Client: What is the target, and where is the site?

Consultant: It is subunit IIA of a PTS sugar transporter from an unclassified Rothia, possibly just one domain. The site combines hydrophobic strand and loop residues with short helices bearing acidic side chains.

Client: The target sequence is: MTQLLDVYAPCAGELKSLSDVPDEVFSQKIVGEGIAIEPTIEDDETFEVKAPFDGAILKLMPHAFVIAASTGEALLVHVGIDTVEFAGEGFEHFVQEKDSVTRGQKLMKVDASALKEAKSLMCPVVALKPTQCTLVPVENSTLSTETVVLQLSS

The starting minibinder is: MKEEKREKLLELFEEVFKDEGIEEAAEKLYKYLEKEHRASMKSLLQIFGGDEAAEEFEKIWNEN

Predicted starting complex, target first:
Amino acid sequence: MTQLLDVYAPCAGELKSLSDVPDEVFSQKIVGEGIAIEPTIEDDETFEVKAPFDGAILKLMPHAFVIAASTGEALLVHVGIDTVEFAGEGFEHFVQEKDSVTRGQKLMKVDASALKEAKSLMCPVVALKPTQCTLVPVENSTLSTETVVLQLSS
Amino acid sequence: MKEEKREKLLELFEEVFKDEGIEEAAEKLYKYLEKEHRASMKSLLQIFGGDEAAEEFEKIWNEN
């Protein structure tokens, strides 16, 4: 039987559909299938992004990363929309490209106050082809980083 | 968008995405070139092709 990989929400927030993302590259599923998260902003105007499963950081940009499990499944986490235009402003990294990480490990701290002019803070979470994903029903659309939101297979 | 600029962008997408297993995405991104999704295209090119691909994209995008 094919083993499924649980994907935990990489940040706390409200569960959204990719169709809710204000960018057709994501909402039309051009990159792949998945979900989006509207992050919960803490009192200090920040939020944290954590590893959604045990894996390796294959690509690391200021505002996005690709993580792959040892079994080959790959996931893109893109923090905010049009946030590439901030050139890393508002993003603090705690890992480097090629690092091995464990589920729940802090990867980024994001300063939402620095990103006020971004189109959106909504974060697409998308399986990269040929990785397949299935959306996991959640009991509460308010997610924590302990909530499983997707299952991946290769 | 001028045809020359469009052709240069298509060549860049093909180069960046040919080895990443997302060639279908490159074809779909081509369709969106005329809708001016600049930031998202730059972001994906940076992720998969590095800073050099993103810089080349900006150069082509800003040509007159």

Consultant: All structures and binding outcomes here are computed predictions, not measurements. Each mutant alters the binder and is compared with the parent, the best design so far.

Client: What does Ser40→Thr do, in the binder's third helix?

Consultant: It is level with the parent by the score and is not kept. Threonine preserves the hydrogen bond to target Asp23 and the contact with Val25, while extra packing on Asp23 and Phe26 brings no evident benefit.

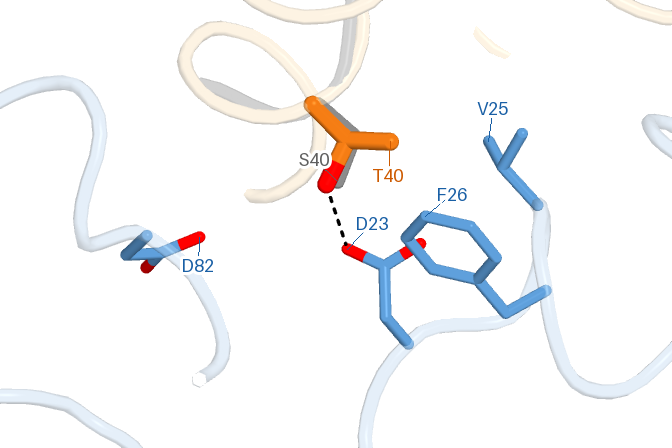
Ser40→Thr near target Asp23, Val25 and Phe26, with the old side chain gray, the new one orange and target residues blue. In every panel, a dashed line is a polar contact in that particular model; some don't hold up in repeat predictions, and the text doesn't count them.

Client: And Lys35→Glu, in the same helix?

Consultant: Superior by the score, so it becomes the parent. The salt bridge to target Glu24 goes, and glutamate finds no lasting partner. The gain may be indirect: binder Glu20 now pairs with target Lys59, and binder Ile47 reaches target Leu76.

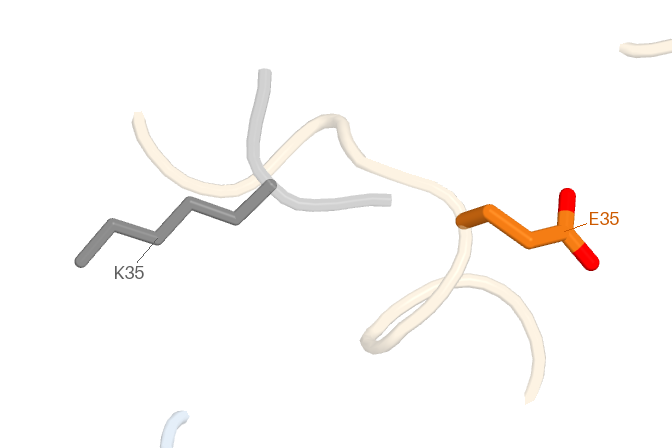
Lys35→Glu, with the old binder laid onto the new pose and no target residue close enough to draw.

Client: What about Leu44→Phe/Phe48→Glu?

Consultant: This mutant is far inferior by the score and cannot be placed reliably. In the parent, Leu44 rests on target Val25 and Val31, and Phe48 on target Leu128. Crowding or a charge on that hydrophobic surface could be responsible.

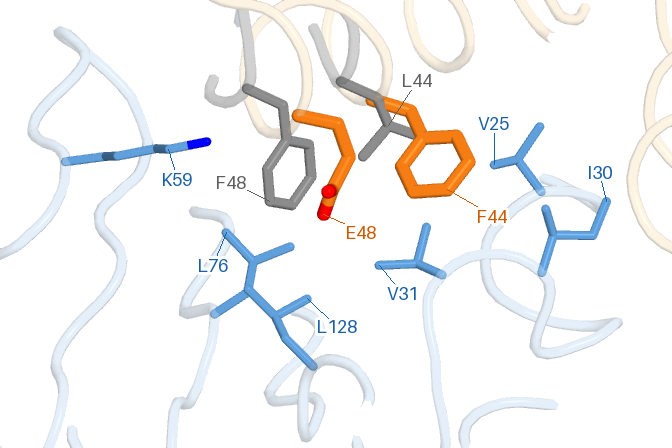
Leu44→Phe/Phe48→Glu near target Val25, Val31 and Leu128.

Client: And Gln46→Ile/Phe48→Asp?

Consultant: Again far inferior by the score, with an uncertain binding mode. Gln46 ordinarily lies against target Met61. Both pairs put an acid in place of the ring touching target Leu128, which casts suspicion on that change without isolating it.

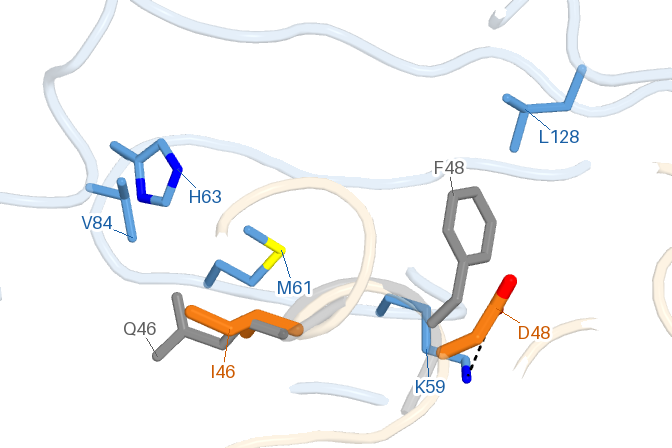
Gln46→Ile/Phe48→Asp near target Met61 and Leu128.

Client: What happens with Ile22→Met, in a binder loop?

Consultant: The score rates it superior, and it is carried forward. Isoleucine only grazes target Lys129, whereas the longer, flexible methionine settles on Val31, plausibly extending the hydrophobic interface. Binder Tyr32 and His37 also gain contacts with target Gln28 and Val25, respectively.

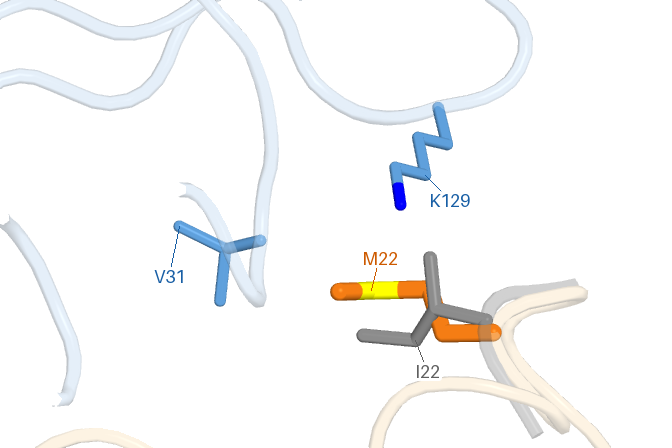
Ile22→Met near target Val31 and Lys129.

Client: How does Ser40→Arg fare?

Consultant: It is far inferior by the score, and no dependable pose emerges. Serine hydrogen-bonds to target Asp23 beside Val25. Since threonine is tolerated, arginine is probably too large, despite a charge that complements aspartate.

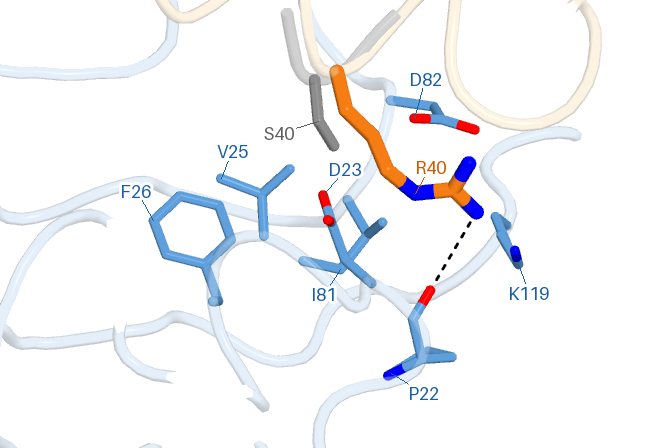
Ser40→Arg near target Asp23, Val25 and Phe26.

Client: And His37→Tyr/Ser40→Lys?

Consultant: Far inferior by the score, with its placement unresolved. The parent's His37 sits against target Glu24 and Val25. Tyrosine may disturb that fit, but another long side chain at position 40 could suffice as an explanation.

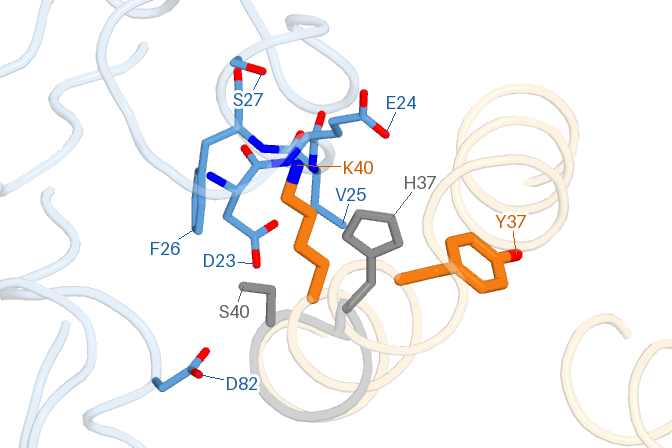
His37→Tyr/Ser40→Lys laid onto the parent's pose, near target Asp23, Glu24 and Val25.

Client: What of Ala39→Tyr/Lys42→Phe?

Consultant: By the score, it is far inferior. Tyrosine keeps alanine's contacts with target Asp82 and Glu85 and adds Val84. Phenylalanine still touches Val84 but lacks lysine's salt bridge to Glu85. The bridges from binder Arg38 and Glu20 vanish too, suggesting that added packing cannot replace these charge pairs.

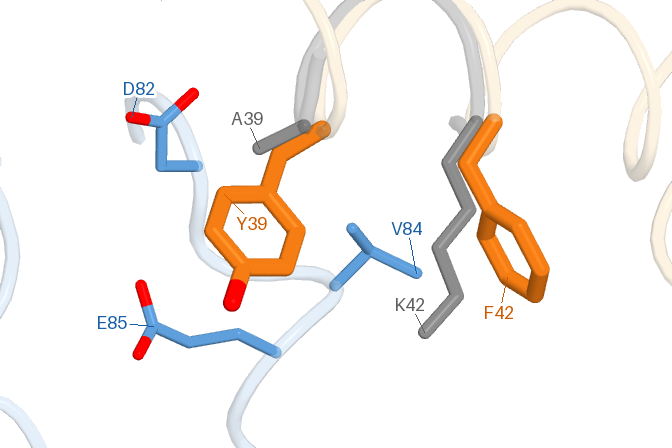
Ala39→Tyr/Lys42→Phe near target Asp82, Val84 and Glu85.

Client: And Phe17→Met/His37→Asn?

Consultant: It roughly ties by the score, so the parent stays. Position 17, in the first helix, makes no steady target contact either way. Asparagine trades histidine's packing on target Glu24 for hydrogen bonds to its side chain and backbone, while still touching Val25.

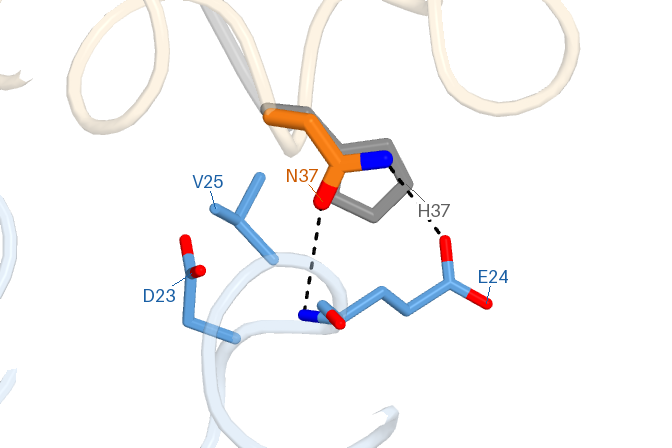
His37→Asn near target Asp23, Glu24 and Val25.

Client: How about Leu29→Val/Phe48→Met?

Consultant: That pair is far inferior by the score. In the second helix, the shorter valine loses leucine's contacts with target Val25 and Ile30. Methionine gives up target Leu128 and makes a backbone hydrogen bond to Lys59, while binder Ile47 leaves target Lys59 and Met61. Hydrophobic character alone seems insufficient without the shape to match.

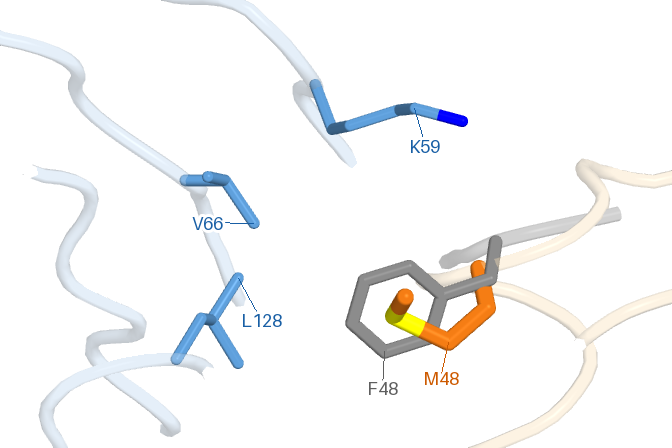
Phe48→Met near target Lys59, Val66 and Leu128.

Client: What does Glu20→Met do, in the first helix?

Consultant: It comes out inferior by the score. The salt bridge to target Lys59 disappears, and methionine merely brushes Lys129, so the charge pair appears useful.

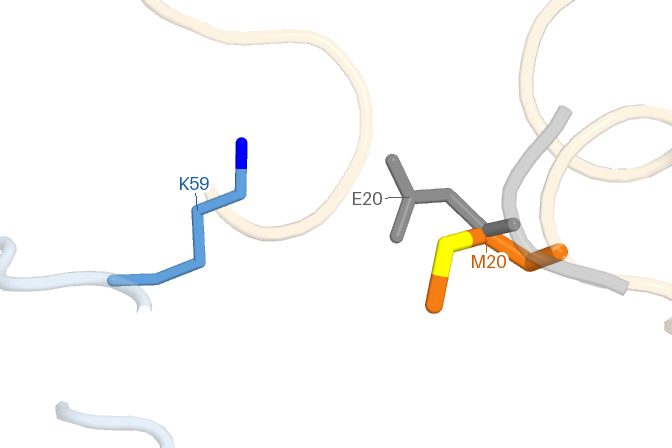
Glu20→Met near target Lys59.

Client: And Lys28→His, in the second helix?

Consultant: Also inferior by the score. Histidine keeps the packing on target Ile30 and removes a like-charge approach to Lys129. However, binder Leu29 and His37 lose target Val25, and binder Tyr32 shifts from target Gln28 to Val25, which may outweigh that relief.

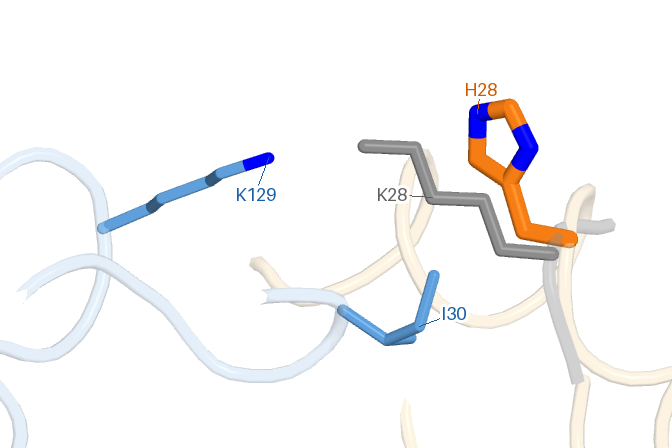
Lys28→His near target Ile30 and Lys129.

Client: What about Ala25→Phe, one turn earlier?

Consultant: The mutant is inferior by the score. Its ring lies on target Ile30, which alanine scarcely reaches, but binder Met22 loses target Val31 and binder Leu29 loses target Val25. The bulk probably displaces its neighbors.

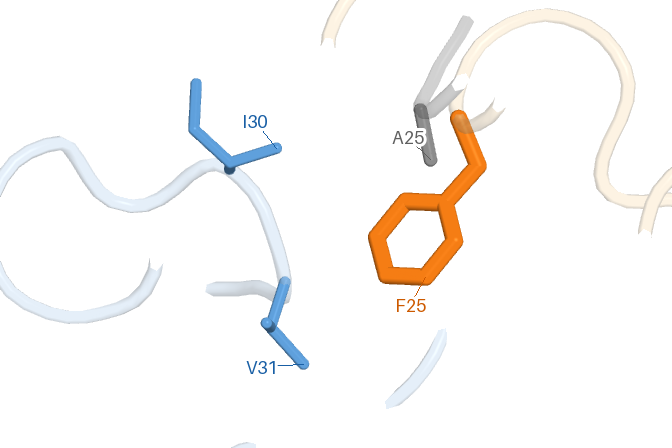
Ala25→Phe near target Ile30 and Val31.

Client: And His37→Lys/Arg38→Lys?

Consultant: The score marks it far inferior. Lys37 retains histidine's packing and adds a salt bridge to target Glu24, but Lys38 drops arginine's bridge to target Glu85. Binder Tyr32 also leaves target Glu24 and Gln28. These losses may outweigh the new bridge, though neither substitution can be blamed alone.

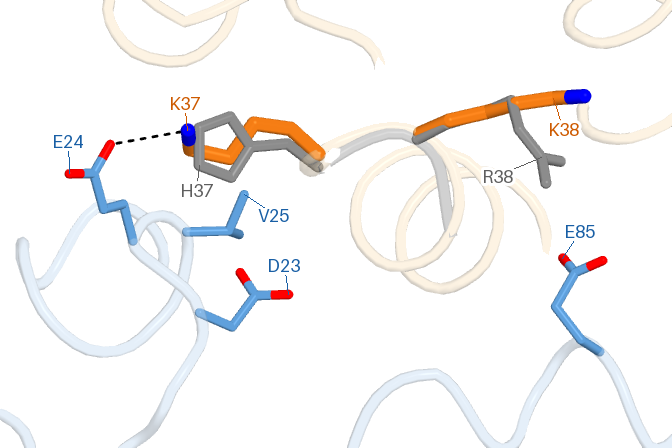
His37→Lys/Arg38→Lys near target Glu24, Val25 and Glu85.

Client: How does Glu36→Lys/His37→Asn compare?

Consultant: It is superior by the score and becomes the parent. Where Glu36 puts a like charge near target Glu24, lysine packs against it, forms a salt bridge and adds a backbone hydrogen bond to target Lys119. Asn37 hydrogen-bonds to target Glu24 while keeping histidine's packing. Asparagine's earlier tie hints that lysine matters, but they may work together.

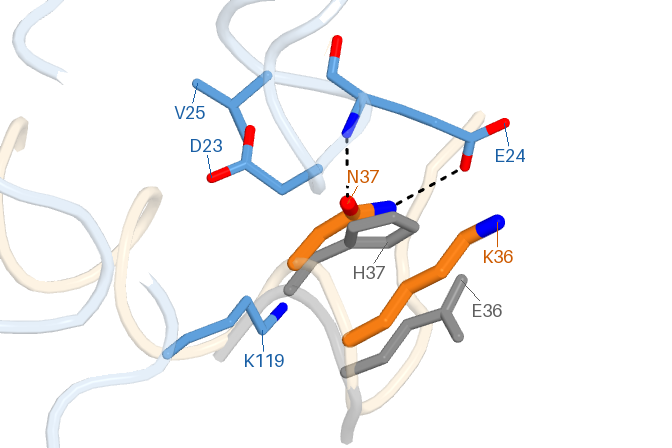
Glu36→Lys/His37→Asn near target Glu24, Val25 and Lys119.

Client: And Lys36→Asp/Asn37→His?

Consultant: Far inferior by the score, so it is dropped. Aspartate only skims target Asp23 and Lys119, and histidine packs on Glu24 and Val25 without hydrogen bonding. Losing the polar network around target Glu24 is the likely cost.

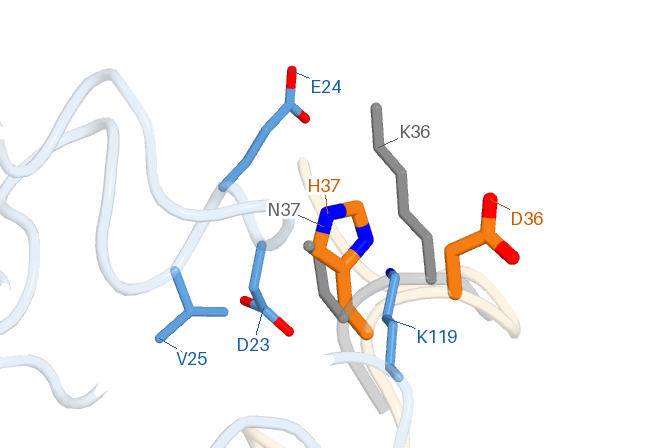
Lys36→Asp/Asn37→His near target Asp23, Glu24 and Lys119.

Client: Which design is best overall?

Consultant: The one carrying Ile22→Met/Lys35→Glu/Glu36→Lys/His37→Asn. It is far superior to the start by the score, with a confidently predicted interface.

Its sequence is: MKEEKREKLLELFEEVFKDEGMEEAAEKLYKYLEEKNRASMKSLLQIFGGDEAAEEFEKIWNEN

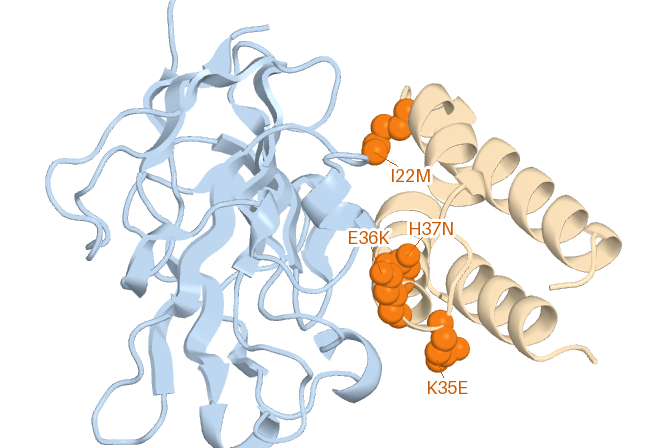
The final complex, with the target pale blue, the binder pale orange and side chains that differ from the start as orange spheres.

Client: What does this target want from a binder?

Consultant: The predictions favor fitted hydrophobic side chains flanked by charge pairs. Binder Met22, Leu29 and Leu44 cover the target's Val25, Ile30 and Val31 patch, while binder Ile47 and Phe48 cover its strand surface and Leu128. Position 40 suits a small hydroxyl side chain facing target Asp23, and binder Ser43 hydrogen-bonds to target His63 and His78.

Among polar contacts, they favor binder Lys36 with Asn37 at target Glu24, binder Arg38 and Lys42 at target Glu85, and binder Glu20 at target Lys59. They disfavor bulk at binder positions 25 and 40, and histidine at 28. Paired substitutions also caution against replacing Phe48, shortening Leu29, or putting aromatics at both 39 and 42. A new contact seems of little value when it costs the neighbors theirs.